# Shaping a minibinder against a bacterial antitoxin

An isoleucine on a β-strand sat at the center of this binding site, with an aspartate two positions along and helices rich in acidic residues nearby. The target was the antidote component of a bacterial toxin-antitoxin system, and the binder was a helical minibinder of 93 residues.

Target sequence: MNNLFSYPFKIRLLSKEEGGGYLISFPDFNECISDGETPEEAIKNGFDALQETIDALYNKGFSIPEPFSGSKSKNKIASEISEN

Starting binder: SLYELLEKIQKENGPPFTAVTHNFGNLFKRLMPKSKDMTEKEIEKEAEFQVEAKADRFVKEMGLDPETMKRIAKKVTKEMVKDLKKYKKEYGN

Here is the predicted structure of the unmutated complex.
């Protein structure tokens, strides 16, 4: 069973032009993103969105990316066309 | 309503759009309490700005189709502004 905390994430500041706040991203899910006004809010929102994404993938019969699969396992969530 | 639109978007576009609709719902929750102290023009400008910023990021970071995101962002802005103005009238001054 994959723990949500098994997936790496990145957090960065969003500039004023980007709308402000903090961005969280999950490389294994083709940079699935969320944000919040604080790092804590961004993390909460990020894992909430990740759980919903996993549920949607499961319900549609897609495989769930493994932790640390990054760009090598990309494209089942966001891509309409695989390179191959 | 916004939530009805977001549910439709999620169902019609599949799993990558779960993050999209979740993020727009969170934006609405953030703007709702702030709208009490904003004019209707400020609501329109802020919602449009924030929705477009998020849409641009979905394209850049998640690789989503720019034309699809542009259409969604316009619909989301329209519904979000409508619902924020309704909230302001019911709970604002």
């Amino acid at each position: 069973m994959n723990n949500l905390f098994s997936y790496p994430f990145k957090i960065r500041l969003l500039s004023k032009e980007e709308g402000g706040g903090y961005l969280i991203s999950f490389p294994d899910f083709n940079e699935c993103i969320s944000d919040g006004e604080t790092p804590e809010e961004a993390i909460k929102n990020g894992f909430d969105a990740l759980q919903e994404t996993i549920d949607a993938l499961y319900n549609k019969g897609f495989s769930i990316p493994e932790p640390f699969s990054g760009s090598k396992s990309k494209n089942k969530i966001a891509s309409e066309i695989s390179e191959n | 309503s916004l939530y009805e639109l977001l549910e439709k978007i999620q169902k019609e576009n599949g799993p990558p759009f779960t993050a999209v609709t979740h993020n727009f719902g969170n934006l609405f929750k953030r703007l709702m309490p702030k709208s009490k102290d904003m004019t209707e023009k400020e609501i329109e400008k802020e919602a449009e700005f924030q929705v477009e910023a998020k849409a641009d990021r979905f394209v850049k970071e998640m690789g989503l189709d720019p034309e699809t995101m542009k259409r969604i962002a316009k619909k989301v802005t329209k519904e979000m502004v409508k619902d924020l103005k309704k909230y302001k009238k019911e709970y604002g001054n």

The binder's helix 2 ran along the target helix spanning Asn45 to Lys60 and reached the strand carrying Ile33 and Asp35. Helix 3 met the same strand and the target's Arg12 to Leu23 region. All structures and effects came from comparing computer predictions, and none was measured. Each design was made from, and judged against, the best so far, called the parent sequence.

## 1. Phe49Arg

Phe49, on binder helix 3, rested against target Glu17 and Gly19. The swap was predicted to be harmful. Arginine found no steady partner despite the nearby glutamates, and binder Gln50 and Ala53 lost their contacts too. The ring probably helped seat this stretch of helix.

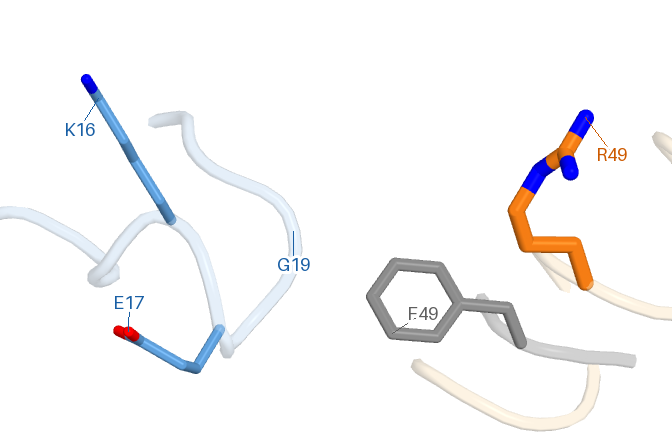
Phe49Arg is shown with the old side chain in gray, the new one in orange, and target Lys16, Glu17 and Gly19 in blue. Only one of the repeated predictions is pictured each time, with dashes for its possible hydrogen bonds; the text goes by what most predictions agree on, which may be fewer bonds.

## 2. Thr18Tyr

Thr18, on binder helix 2, lay against target Glu52 and Thr53. With tyrosine, the modelled interface deteriorated. The ring kept Glu52 but traded Thr53 for Ala56, suggesting that it was too bulky to settle where threonine had.

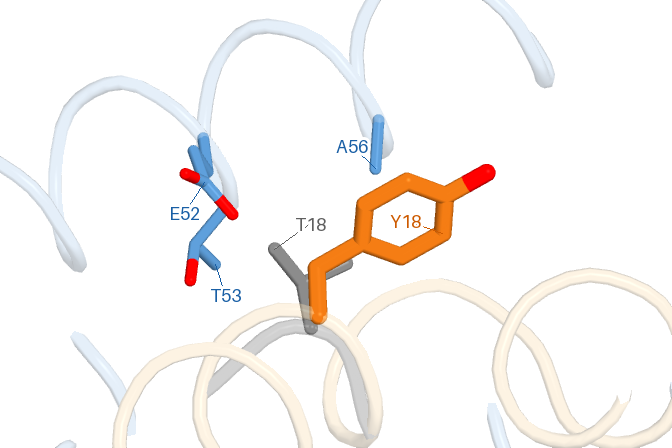
Thr18Tyr is shown beside target Glu52, Thr53 and Ala56.

## 3. Ala53Trp

The binder's Ala53, on helix 3, touched target Glu18. Tryptophan was predicted to be strongly deleterious. It reached target Leu14 and hydrogen-bonded to the Glu18 backbone, but binder Phe49 and Gln50 lost target Gly19, and binder Arg57 lost Leu14. The indole apparently made its contacts by displacing its neighbors.

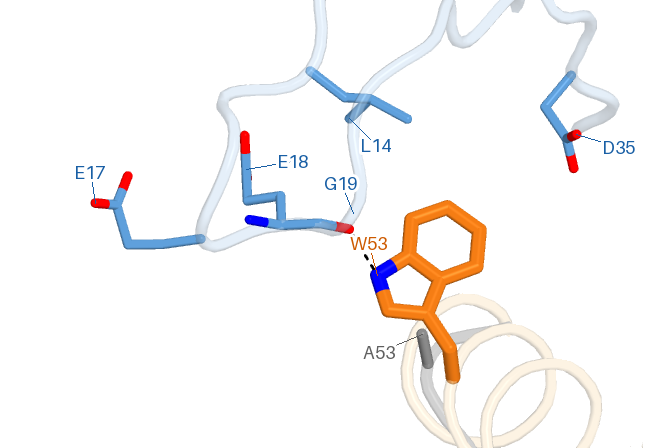
Ala53Trp appears among target Leu14, Glu17, Glu18, Gly19 and Asp35.

## 4. Pro15Tyr/Asn23Thr

On binder helix 2, Pro15 nestled among target Ala56, Leu57, Lys60 and Phe62, while Asn23 touched target Ser34 and hydrogen-bonded to the Ile33 backbone. The modelled interface deteriorated sharply. Tyrosine met only target Thr53 and Leu57, threonine merely grazed the strand, and binder Met62 lost a backbone hydrogen bond to target Asn30. Either swap, or both, could have been responsible.

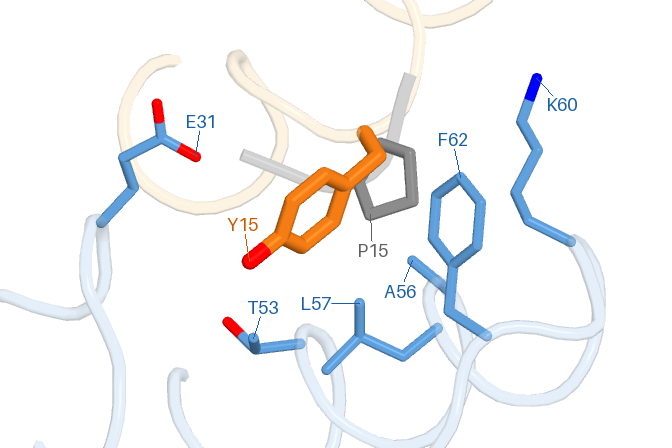
Pro15Tyr is drawn with target residues including Thr53, Ala56, Leu57, Lys60 and Phe62.

## 5. Glu61Tyr

Glu61, on binder helix 3, formed a salt bridge with target Arg12 and touched Ile33. Tyrosine was predicted to be beneficial and entered the parent sequence. It hydrogen-bonded to Arg12 and covered target Leu23 as well as Ile33. A ring with a polar tip plausibly suited this mixed surface, although binder Arg57 gave up its own contact with Leu23.

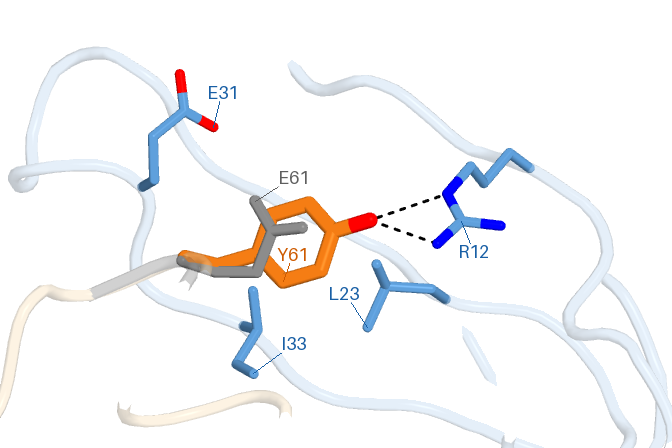
Glu61Tyr is shown with target Arg12, Leu23, Glu31 and Ile33.

## 6. Gln50Lys

From binder helix 3, Gln50 hydrogen-bonded to the backbone of target Gly19. Lysine here was predicted to be harmful. It only brushed Gly19, so the hydrogen bond may have been lost with nothing to compensate.

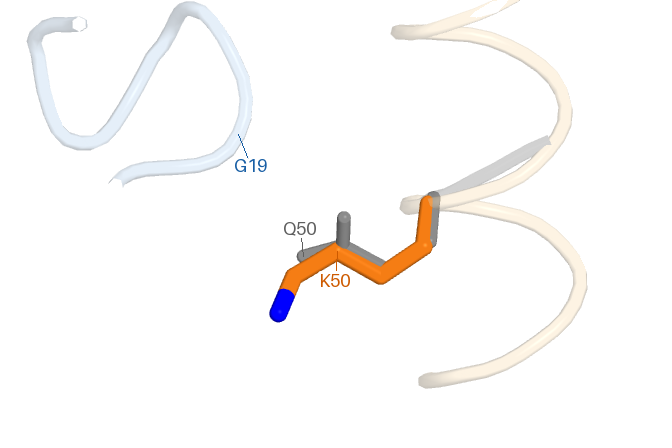
Gln50Lys appears next to target Gly19.

## 7. Glu40Leu/Phe58His

Both positions lay on binder helix 3, where Glu40 had no lasting contact with the target and Phe58 leaned on target Ile33. The modelled interface improved, and both swaps were carried forward. Histidine still leaned on Ile33, leucine found no partner, and binder Met62 lost target Cys32. These contacts did not explain the gain, and neither swap could be credited alone.

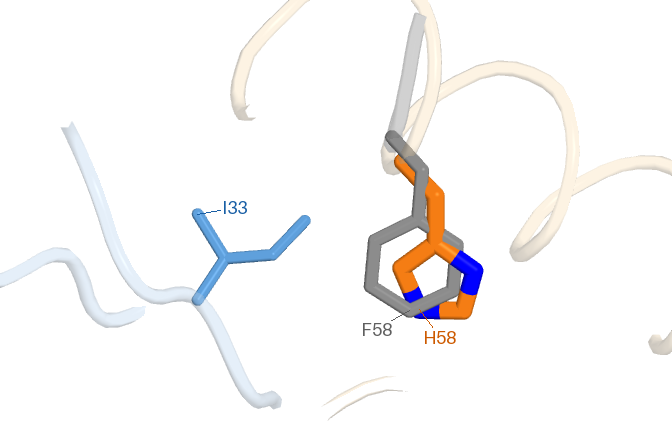
Phe58His is drawn beside target Ile33.

## 8. Thr18Val

The binder's Thr18 still lay against target Glu52 and Thr53. Valine was predicted to be neutral and was not kept. Similar to threonine in shape, it made the same contacts, which suggested that the hydroxyl contributed little.

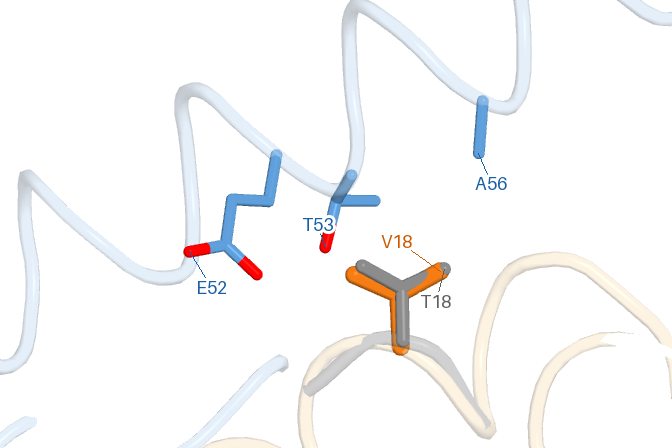
Thr18Val is shown with target Glu52, Thr53 and Ala56.

## 9. Lys11Asp/Arg57Ala

Lys11, on binder helix 1, scarcely reached target Lys60. Arg57, on helix 3, touched target Leu14, hydrogen-bonded to the Glu18 backbone and formed a salt bridge with Asp35. Together the swaps were predicted to be deleterious. Aspartate made no steady contact, and alanine only skimmed target Ile33. Losing the arginine was the likelier cause, though it was never tested separately.

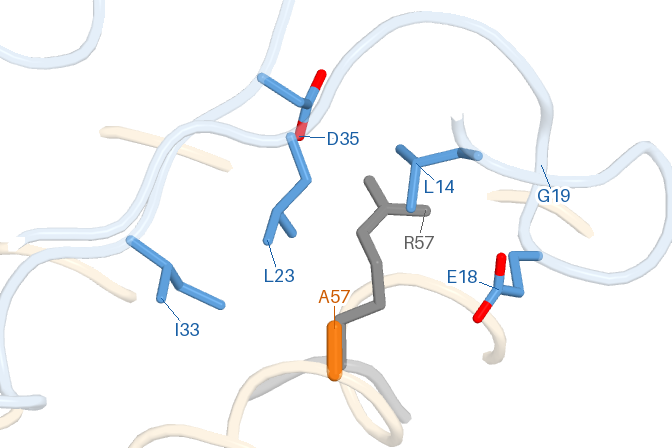
Arg57Ala appears among target Leu14, Glu18, Gly19, Leu23, Ile33 and Asp35.

## 10. Lys54Met

Lys54, on binder helix 3, also formed a salt bridge with target Asp35. Its replacement was predicted to be harmless, and the parent sequence stayed unchanged. Methionine hardly met Asp35, while binder Met62 regained target Cys32. The bridge was perhaps dispensable because binder Arg30 and Arg57 already paired with that aspartate.

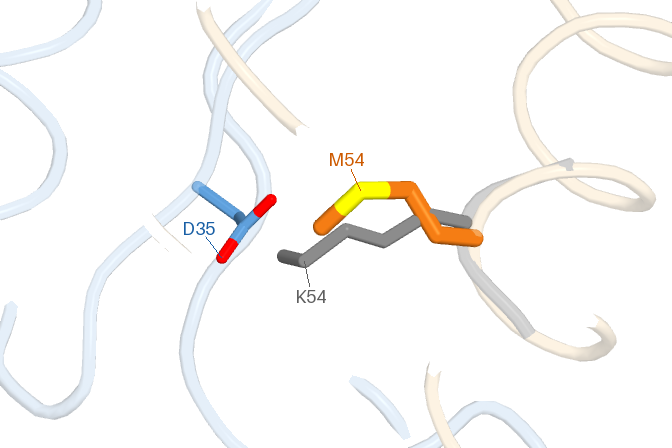
Lys54Met is shown next to target Asp35.

## 11. Thr18Ala

This swap shortened the binder threonine that touched target Glu52 and Thr53. Alanine was predicted to be helpful and joined the parent sequence. It kept only Glu52, but binder Asn13, in the loop before helix 2, gained a backbone hydrogen bond to target Lys60. A smaller side chain may have let this end of the helix settle better, consistent with the results for valine and tyrosine.

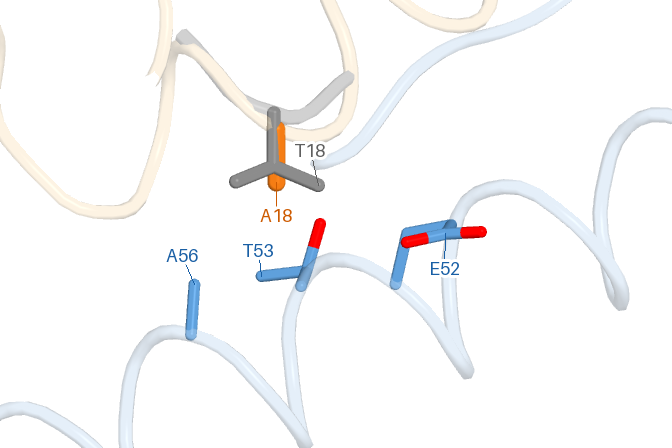
Thr18Ala is drawn with target Glu52, Thr53 and Ala56.

## 12. Gln10Leu

Gln10, on binder helix 1, made only glancing contact with target Lys60. The modelled interface held steady, and the swap was set aside. Leucine had no stable partner on the target, so this position probably lay outside the working interface.

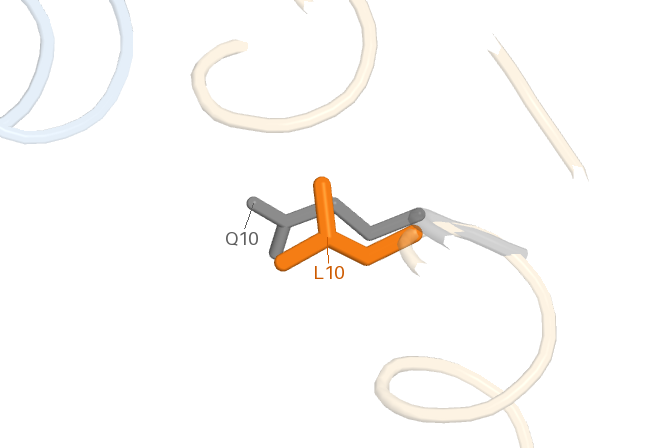
Gln10Leu is shown with no target residue close enough to draw.

## 13. Pro15Phe/His22Tyr

On binder helix 2, Pro15 sat among target Ala56, Leu57, Lys60 and Phe62, and His22 lay over Asp48, Ala49 and Glu52. The pair of swaps was predicted to be harmful. Tyrosine added a contact with target Asn45 and a hydrogen bond to Asp48, and binder Asn26 also bonded to Asn45. However, phenylalanine missed target Lys60, and binder Asn13 lost its bond to that lysine. Disturbing the start of helix 2 may have outweighed the gains, but the two effects were not separated.

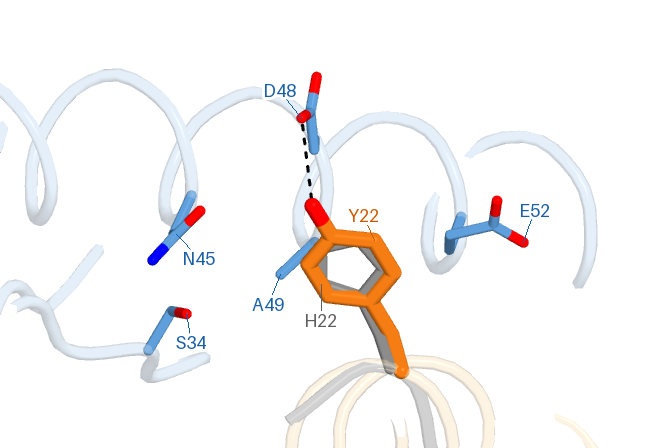
His22Tyr appears with target Ser34, Asn45, Asp48, Ala49 and Glu52.

## 14. Ala18Glu/Gln50Arg

Binder Ala18 touched target Glu52, and binder Gln50 bonded to the target's Gly19 backbone. The modelled interface deteriorated severely. Arginine preserved the backbone bond, while glutamate pressed against target Glu52, Thr53 and Ala56. Added bulk and repulsion from Glu52 offered a likely explanation, although arginine may have contributed.

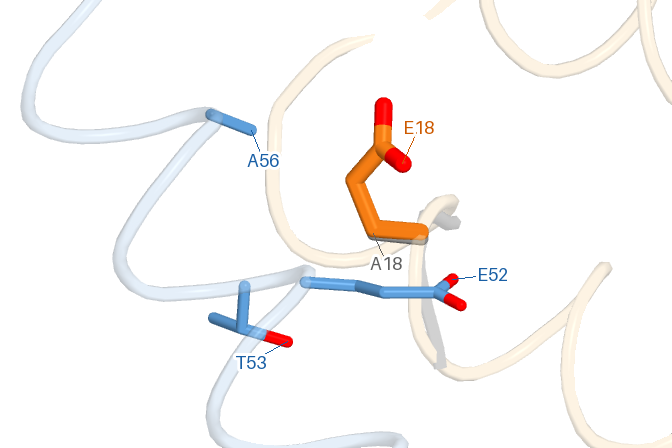
Ala18Glu is shown beside target Glu52, Thr53 and Ala56.

## 15. Gln50Lys/Lys54Met

In the parent sequence, Gln50 bonded to target Gly19 and Lys54 paired with target Asp35. The combination was predicted to be neutral and was not adopted. The new lysine rested on Gly19, methionine grazed Asp35, and binder Arg30 gained a salt bridge with target Glu41. That bridge, or the unchanged net charge, might explain why Gln50Lys was tolerated here but not in design 6, though the parent sequence had also changed.

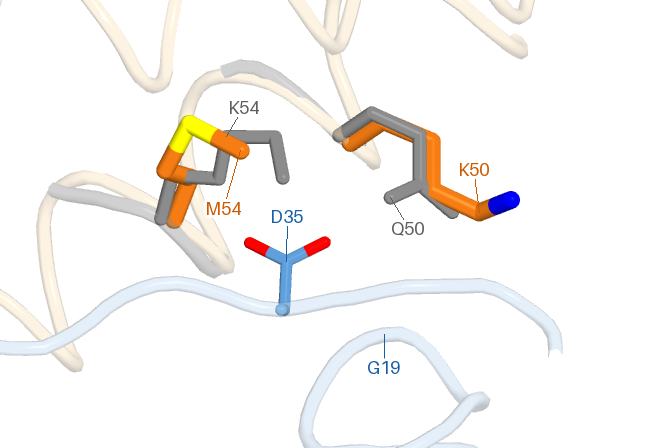
Gln50Lys/Lys54Met is drawn with target Gly19 and Asp35.

## 16. Tyr61Glu

The binder's Tyr61 hydrogen-bonded to target Arg12 and covered Leu23 and Ile33. Restoring glutamate was predicted to be harmless, and the parent sequence kept tyrosine. The salt bridge with Arg12 returned, binder Arg57 again touched Leu23 and Ile33, and binder Lys60 no longer sat near Arg12's like charge. These exchanges may have balanced out, so tyrosine's earlier advantage seemed to depend on the surrounding sequence.

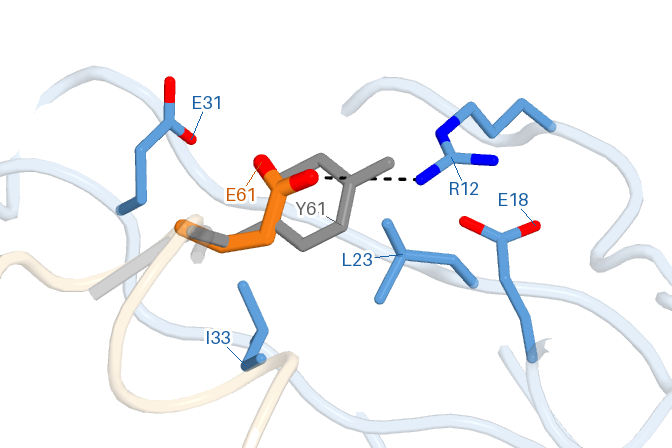
Tyr61Glu appears with target Arg12, Glu18, Leu23, Glu31 and Ile33.

## The resulting binder

Design 11 was the best overall, carrying Thr18Ala/Glu40Leu/Phe58His/Glu61Tyr. Its modelled interface was much improved over the start and was predicted with confidence.

Final binder: SLYELLEKIQKENGPPFAAVTHNFGNLFKRLMPKSKDMTLKEIEKEAEFQVEAKADRHVKYMGLDPETMKRIAKKVTKEMVKDLKKYKKEYGN

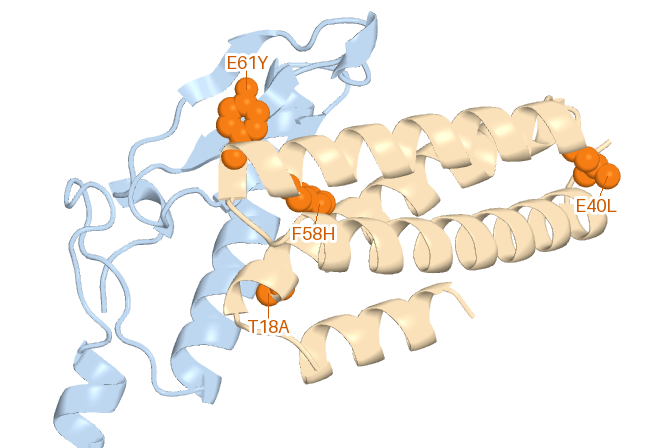
The final complex is shown with the target in pale blue, the binder in pale orange, and the side chains that differ from the start as orange spheres.

## What this target wants from a binder

At the target's central strand, the predictions favored covering Ile33 with binder His58, Tyr61 and Met62, and bonding to its backbone through Asn23. Position 61 could meet target Arg12 with either tyrosine or glutamate. Basic binder residues complemented target Asp35 and Glu37, with Arg57 apparently worth keeping and Lys54 replaceable.

Along the target helix, the predictions favored compact binder side chains: alanine at 18 and probably proline at 15. Near target Gly19, they favored a binder with a ring at 49, glutamine at 50 and a small residue at 53. They argued against large rings at 18 and 53, arginine at 49 and, less certainly, aromatic residues at 15 or an acid facing target Glu52. A larger side chain's new contacts were no assurance of a better modelled interface, especially when its neighbors lost theirs.